Mutating a minibinder against a YtzH-like protein

The surface that the binder covered on its target, a YtzH-like protein from Terribacillus, was mostly helical, with hydrophobic side chains interspersed among histidines and glutamines. The 87-residue minibinder lay against it with its second and third helices. Nothing was measured in a laboratory: structures and outcomes alike were computed.

Target sequence: MPLYEHYLPEDYELLTETLGTMHETCLKIIEMGTTADFEQQAALQIKLHTALTTLHALNHKKTQRVEIELAESIRRHMF

Starting binder sequence: MSKETEKEILKIFEYEAKKLEKAGEKYPNDIGKFIEAFKEILKEFEEAQDKVIKRFESEEEKKSVNLLFAILLYLLPLLFMKILESM

A model of the two together, with the target as the first chain:
């Protein structure tokens, strides 16, 4: 389960939802592929980038939590 | 759509797909950096799409080029998610 190791358990539901949104957005881009409706296509591309930003933010939250826990551990052993 | 245009688009995709695979190899334990690399790759591909489509004035040619790009835009996130799940 390597993917979930990079995220906090409290965020697993949002993570799963975000990955599903990415997949659905990609399928919609294909459905719109013959229309040349560039305004709608641009909106879908923005939605995809928003989902990627969420994935990054949730991982950063995990990284920050680990850093805090390490600092707490060091303080306990020094003082 | 001409064969030359199709080959150009597929070469653009191959280039970006290879960059994505290399990013996965470069950041096997830092998915934050991998996600950022994919965002840049996707942006580059979207910019290439815009440049290629602008060459054509015919709506029929724009639609065929756009369809190929749409299919390839679907494949890049699939490759991304496949690599991400293995990290």
């Amino acid at each position: 389960m390597p993917l979930y190791e990079h995220y906090l358990p409290e965020d697993y539901e949002l993570l799963t939802e975000t990955l599903g949104t990415m997949h659905e957005t990609c399928l919609k881009i294909i459905e719109m592929g013959t229309t040349a409706d560039f305004e709608q296509q641009a909106a879908l591309q923005i939605k995809l980038h928003t989902a990627l930003t969420t994935l990054h933010a949730l991982n950063h939250k995990k990284t920050q939590r680990v850093e805090i826990e390490l600092a707490e551990s060091i303080r306990r052993h020094m003082f | 759509m001409s064969k030359e245009t199709e080959k150009e688009i597929l070469k653009i995709f191959e280039y970006e797909a290879k960059k994505l695979e290399k990013a996965g190899e470069k950041y096997p334990n830092d998915i934050g950096k991998f996600i950022e690399a994919f965002k840049e790759i996707l942006k580059e591909f979207e910019e290439a799409q815009d440049k290629v489509i602008k060459r054509f004035e015919s709506e029929e040619e724009k639609k065929s080029v756009n369809l190929l790009f749409a299919i390839l835009l679907y494949l890049l996130p699939l490759l991304f998610m496949k690599i991400l799940e293995s990290m």

Each trial introduced two mutations into the parent sequence, the best binder up to that point. The parent was kept unless a variant improved on it.

Trial 1 changed leucine 42 to valine and glutamate 85 to alanine. Leu42, in helix 2, had rested against target Leu48 and His49, while Glu85, in helix 3, grazed target Pro2. Following these mutations, the target was predicted to be bound far worse. No reliable placement of the binder emerged, though the shorter valine may have left a hydrophobic gap.

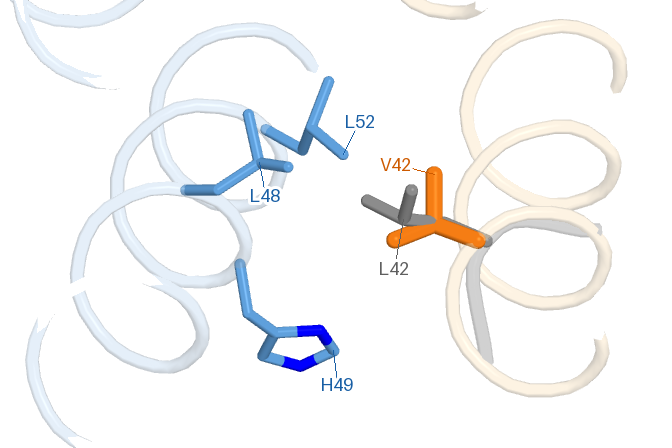
Binder leucine 42 to valine beside target Leu48, His49 and Leu52, with the old side chain gray, the new one orange and target residues blue. Here and below, any dashes link polar atoms that lie close in one sampled model; the text follows the consensus of the predictions, so the two can differ.

In trial 2, phenylalanine 80 went to methionine and serine 86 to isoleucine. Phe80, in helix 3, had nestled among target Met22, Leu52 and Leu55; Ser86 had no lasting contact. The variant was computed to be much the weaker binder, and its position on the target was uncertain. Flexible methionine may have been a poor replacement for a broad, rigid ring.

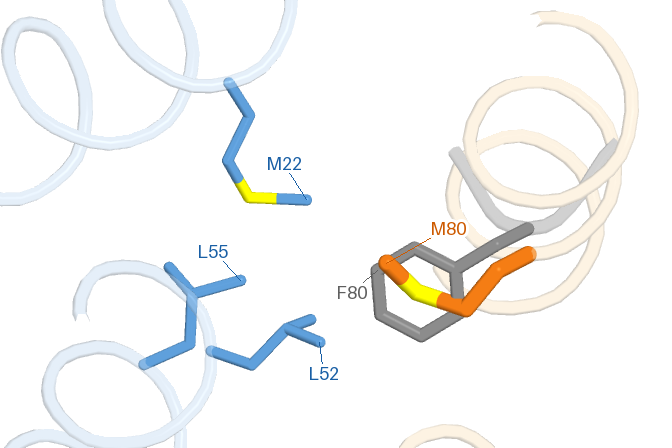
Binder phenylalanine 80 to methionine, with target Met22, Leu52 and Leu55.

Trial 3 changed lysine 39 to methionine and glutamate 85 to serine. Lys39, in helix 2, had lain along target Leu52 and hydrogen-bonded to Thr53; Glu85 skimmed target Pro2. This yielded a binder expected to grip more firmly, and it became the parent sequence. Met39 kept Leu52 without the hydrogen bond, and Ser85 still brushed Pro2. An uncharged chain may have suited the leucine better, although either mutation could have been responsible.

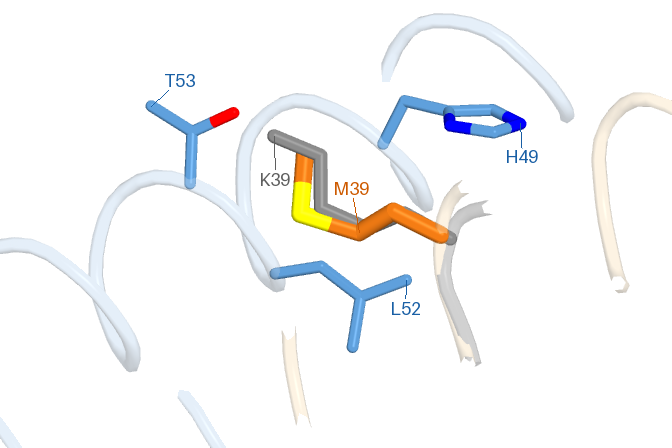
Binder lysine 39 to methionine, with target His49, Leu52 and Thr53.

Trial 4 combined glycine 32 to proline with asparagine 66 to tyrosine. Gly32, in helix 2, had lightly touched target His56 and Asn59. Asn66, in helix 3, met target Phe38 and hydrogen-bonded to Gln41 and the Gly33 backbone. The predicted effect was a severe impairment, with no dependable model of the complex. Proline, lacking an amide hydrogen, may have distorted helix 2.

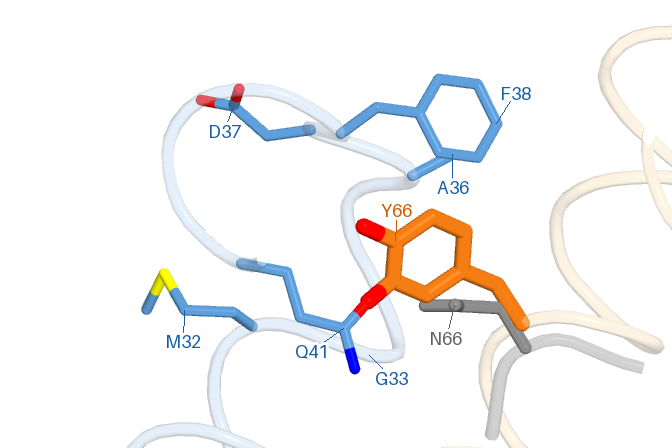
Binder asparagine 66 to tyrosine, with target Gly33, Phe38 and Gln41.

Trial 5 took phenylalanine 38 to tyrosine and leucine 67 to glutamine. The binder's Phe38 had leaned on target Leu52, and Leu67 on target Gly33 and Thr34. The substitutions reduced predicted affinity. Tyr38 retained Leu52, but Gln67 scarcely reached its partners, and binder Met81 lost target Leu19. Both mutations added polarity, which may have been costly at these close contacts.

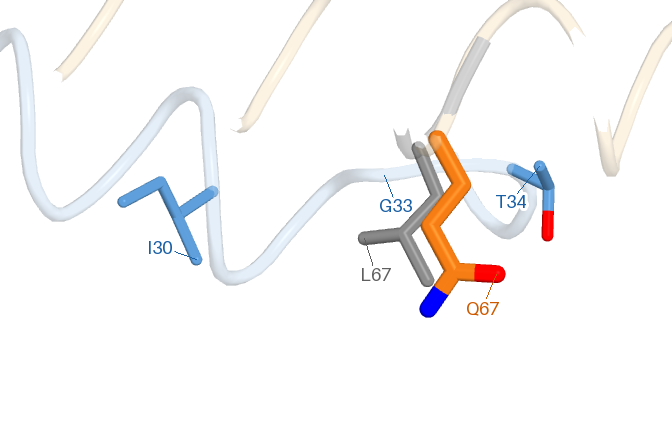
Binder leucine 67 to glutamine, with target Ile30, Gly33 and Thr34.

Trial 6 changed isoleucine 53 to proline and asparagine 66 to leucine. Both old residues had touched target Phe38, and Asn66 also made its two hydrogen bonds. With these mutations, the modelled complex was about as stable as before. Pro53 made no persistent contact, and Leu66 touched only Phe38, suggesting that neither the isoleucine contact nor those bonds were essential.

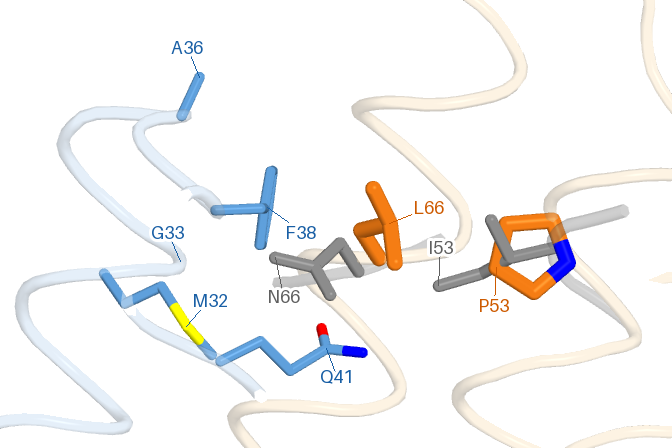
Binder isoleucine 53 to proline and asparagine 66 to leucine, with target Gly33, Phe38 and Gln41.

In trial 7, glutamate 36 went to aspartate and asparagine 66 to glutamine. Glu36 had both lain against and hydrogen-bonded to target His56; Asn66 linked target Gly33, Phe38 and Gln41. The target was then predicted to be bound worse than by the parent. Asp36 kept only the hydrogen bond, and Gln66 only Phe38. Since position 66 had already shed its bonds without evident harm, the shortened side chain at 36 was the likelier cause.

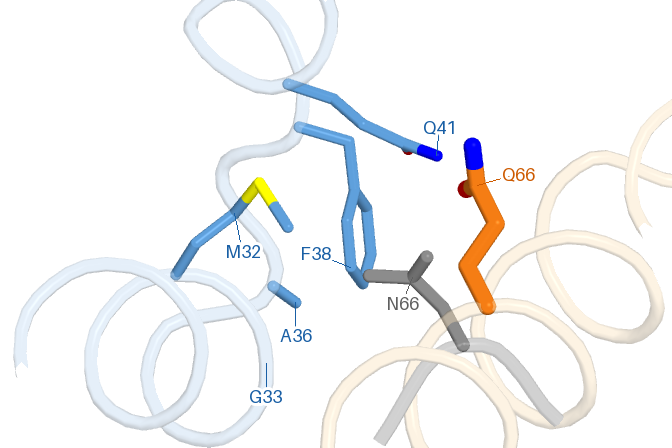
Binder asparagine 66 to glutamine, with target Gly33, Phe38 and Gln41.

Trial 8 changed glutamate 46 to methionine and methionine 81 to isoleucine. Glu46 had touched target Gln45 and His49, hydrogen-bonding to the latter, and Met81 reached target Leu19. This variant was the weaker binder in the prediction. Met46 retained only Gln45, Ile81 shifted to target Met22, and binder Leu42 lost His49. Leaving position 46 without a polar group beside polar neighbors may have contributed.

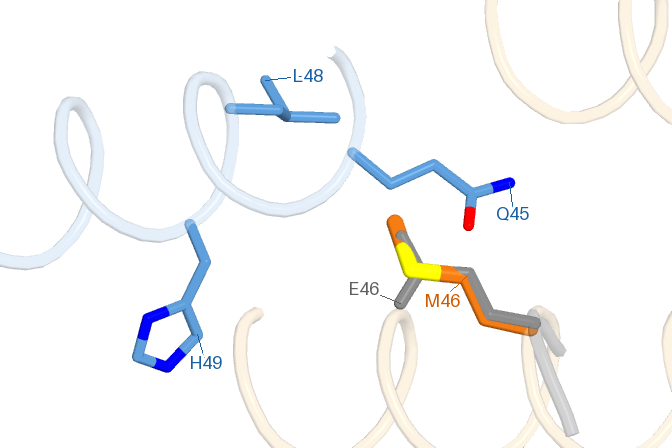
Binder glutamate 46 to methionine, with target Gln45, Leu48 and His49.

Trial 9 paired glycine 32 to histidine with lysine 62 to phenylalanine. Gly32 had just reached target His56 and Asn59, and Lys62 target Phe38. The resulting binder was expected to grip far less firmly. His32 lay against His56 and hydrogen-bonded to it, Phe62 found no regular partner, and binder Ile53 and Asn66 lost target Phe38. A bulky residue in place of glycine may have displaced the binder, despite its new bond.

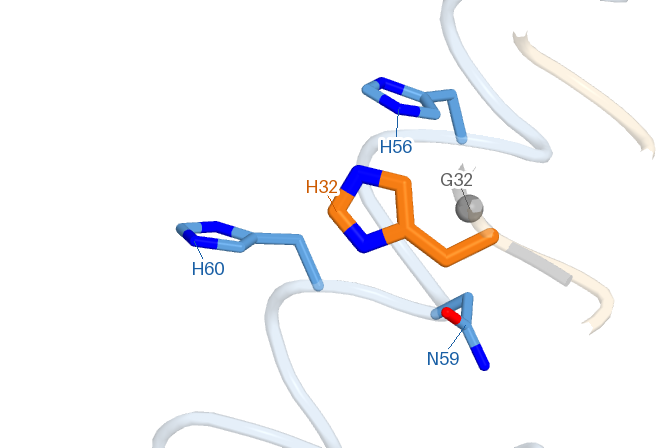
Binder glycine 32 to histidine, with target His56, Asn59 and His60.

Trial 10 changed isoleucine 35 to leucine and leucine 42 to phenylalanine. Ile35 had sat against target Leu55 and His56, and Leu42 against target Leu48 and His49. The computed verdict was a large impairment. Both new residues kept those partners, so the local contacts did not explain it. Together with trial 1, it hinted that position 42 needed leucine's particular shape.

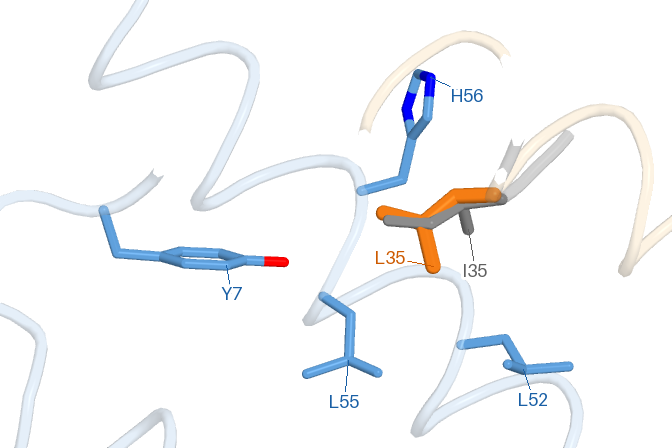
Binder isoleucine 35 to leucine, with target Tyr7, Leu52, Leu55 and His56.

Trial 11 took methionine 39 to isoleucine and asparagine 66 to phenylalanine. Met39 had covered target Leu52, while Asn66 engaged target Gly33, Phe38 and Gln41. The substitutions were roughly neutral for predicted affinity. Ile39 held Leu52, and Phe66 spread over target Gly33, Ala36, Asp37, Phe38 and Gln41 to no net advantage. This tolerance of a ring cast further suspicion on the proline in trial 4.

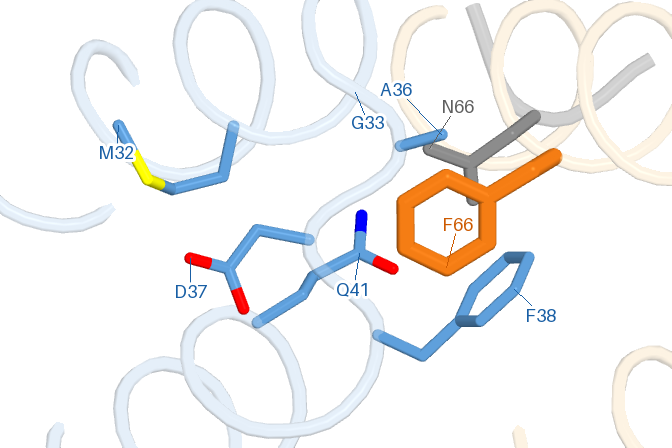
Binder asparagine 66 to phenylalanine, with target Gly33, Ala36, Asp37, Phe38 and Gln41.

In trial 12, glutamate 36 went to lysine and leucine 67 to tyrosine. Glu36 had been bonded to target His56, and Leu67 lay over target Gly33 and Thr34. The complex was predicted to remain about as stable. Lys36 rested on His56 without a hydrogen bond, and Tyr67 kept Thr34. At position 36, length apparently mattered more than charge.

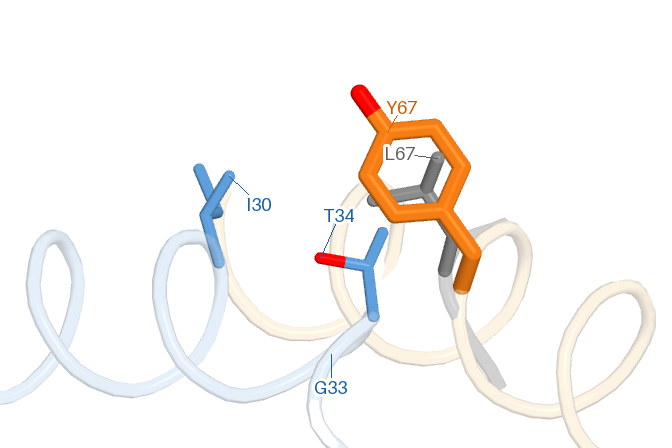
Binder leucine 67 to tyrosine, with target Ile30, Gly33 and Thr34.

Trial 13 changed leucine 73 to alanine and phenylalanine 80 to histidine. Leu73 had contacted target Ile29 and Gln45, and Phe80 target Met22, Leu52 and Leu55. After these mutations, predicted binding was far worse. Ala73 fell out of contact, and His80 only grazed Leu52. Removing hydrophobic bulk at two places along helix 3 probably left the target's nonpolar surface poorly covered.

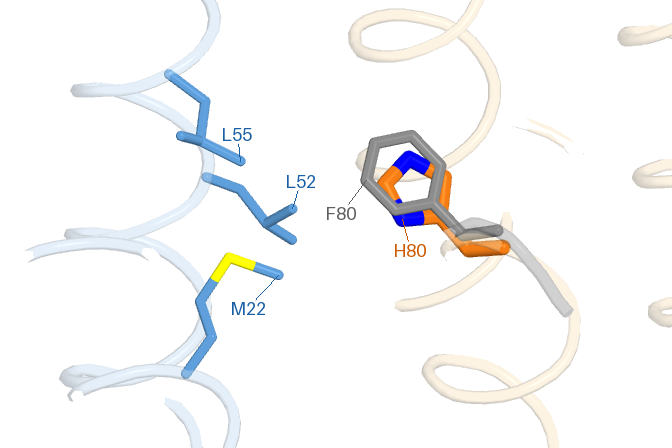
Binder phenylalanine 80 to histidine, with target Met22, Leu52 and Leu55.

Trial 14 changed isoleucine 31 to valine and asparagine 66 to arginine. Ile31, in helix 2, had touched target His6, Tyr7 and Asn59, and Asn66 target Gly33, Phe38 and Gln41. The variant was computed to be the stronger binder and became the parent sequence. Val31 kept all its partners, while Arg66 kept only Phe38. The backbone of binder Gly32 gained a hydrogen bond to Asn59, perhaps because the smaller valine let the helix settle closer.

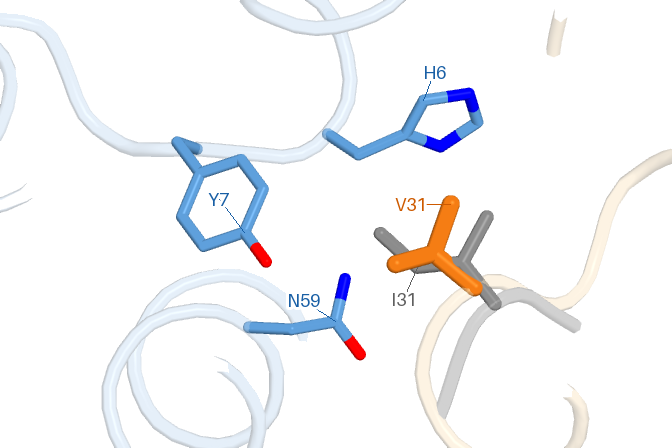
Binder isoleucine 31 to valine, with target His6, Tyr7 and Asn59.

Trial 15 combined glutamate 46 to glutamine with proline 77 to tyrosine. Glu46 had touched target Gln45 and hydrogen-bonded to His49; Pro77, within helix 3, met target Cys26 and Leu48. The pair yielded a firmer predicted grip and was carried forward. Gln46 hydrogen-bonded to Gln45, Tyr77 lay across target Met22, His23 and Cys26, and binder Tyr74 gained a hydrogen bond to His23. Tyrosine plausibly covered more surface and relieved a strained helix, though glutamine's share was unknown.

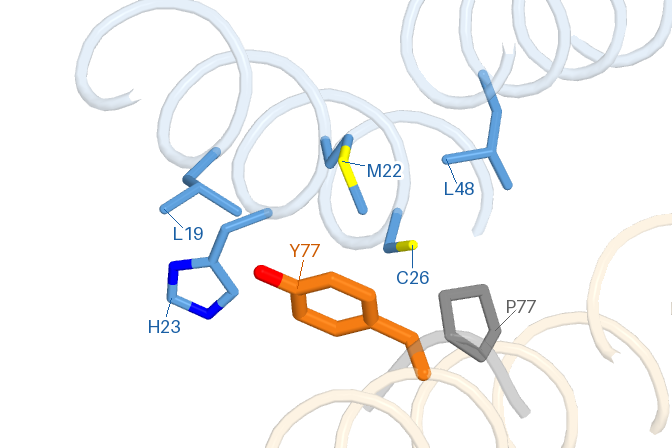
Binder proline 77 to tyrosine, with target Leu19, Met22, His23, Cys26 and Leu48.

Trial 16 took valine 31 to leucine and phenylalanine 80 to valine. Val31 now touched target His6 and Asn59, and Phe80 still lay among target Met22, Leu52 and Leu55. The prediction pointed to an impairment. Leu31 added target Leu3 and Tyr7, but Val80 lost all sustained contact, probably being too short to fill the space left by the ring.

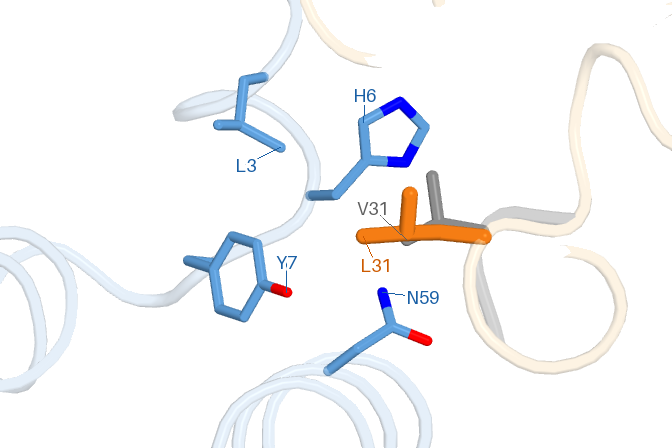
Binder valine 31 to leucine, with target Leu3, His6, Tyr7 and Asn59.

Trial 17 changed lysine 63 to methionine and arginine 66 to glutamate. They had rested on target Ala36 and Phe38, respectively. The substitutions left predicted affinity essentially unchanged. Both contacts persisted, suggesting that this end of helix 3 did not depend on positive charge.

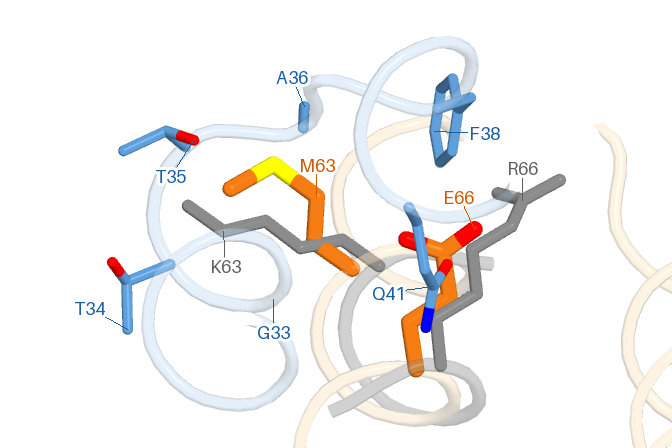
Binder lysine 63 to methionine and arginine 66 to glutamate, with target Ala36, Phe38 and Gln41.

In trial 18, arginine 66 went back to asparagine and serine 86 to asparagine. Arg66 had touched target Phe38, and Ser86 had no regular partner. The modelled complex was about as stable as the parent's. Asn66 kept Phe38 and recovered its bond to target Gln41, while Asn86 stayed unengaged. This hinted that valine, more than arginine, had mattered in trial 14.

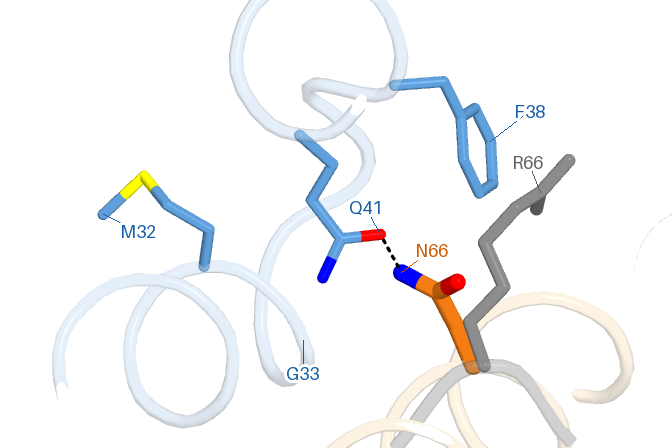
Binder arginine 66 to asparagine, with target Gly33, Phe38 and Gln41.

Trial 19 changed glutamate 36 to glutamine and isoleucine 71 to methionine. Glu36 had lain against target His56 and hydrogen-bonded to it, and Ile71 touched target Ile30. The target was predicted to be bound about as well as before. All these interactions survived, presumably because glutamine matched glutamate's reach and methionine remained hydrophobic.

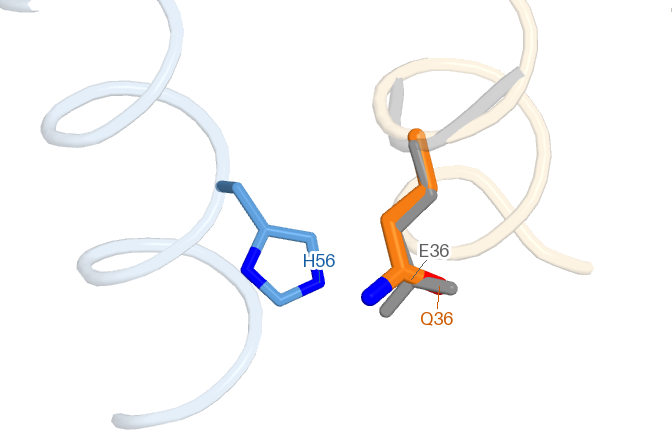
Binder glutamate 36 to glutamine, with target His56.

The best design was therefore the trial 15 variant, carrying Val31, Met39, Gln46, Arg66, Tyr77 and Ser85. It was predicted to bind far better than the starting sequence, with a confidently modelled interface.

Final binder sequence: MSKETEKEILKIFEYEAKKLEKAGEKYPNDVGKFIEAFMEILKEFQEAQDKVIKRFESEEEKKSVRLLFAILLYLLYLLFMKILSSM

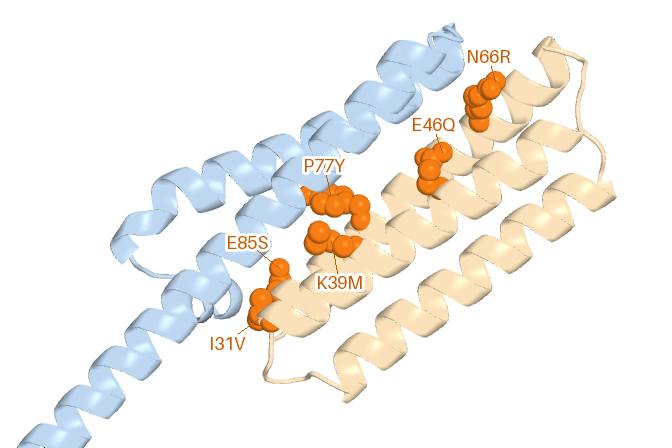
The final complex, with the target pale blue, the binder pale orange and side chains that differ from the start as orange spheres.

Because mutations came in pairs, the lessons for single positions remained inferences. On helix 3, the predictions favored large hydrophobic and aromatic side chains: Phe80 against target Met22, Leu52 and Leu55, Tyr77 and Tyr74 around target His23 and Cys26, and Leu73 against target Ile29 and Leu48. On helix 2, they favored compact Val31 and Gly32 near target Asn59, Ile35 against target Leu55, a nonpolar residue at 39 over target Leu52, and leucine at 42. Polar partners suited the target's polar residues, with a long side chain at 36 for His56 and glutamine at 46 for Gln45. Position 66 accepted varied chemistry. The predictions counseled against replacing Gly32, resizing Leu42, shortening position 36, or putting a smaller, more flexible or more polar residue in place of Phe80.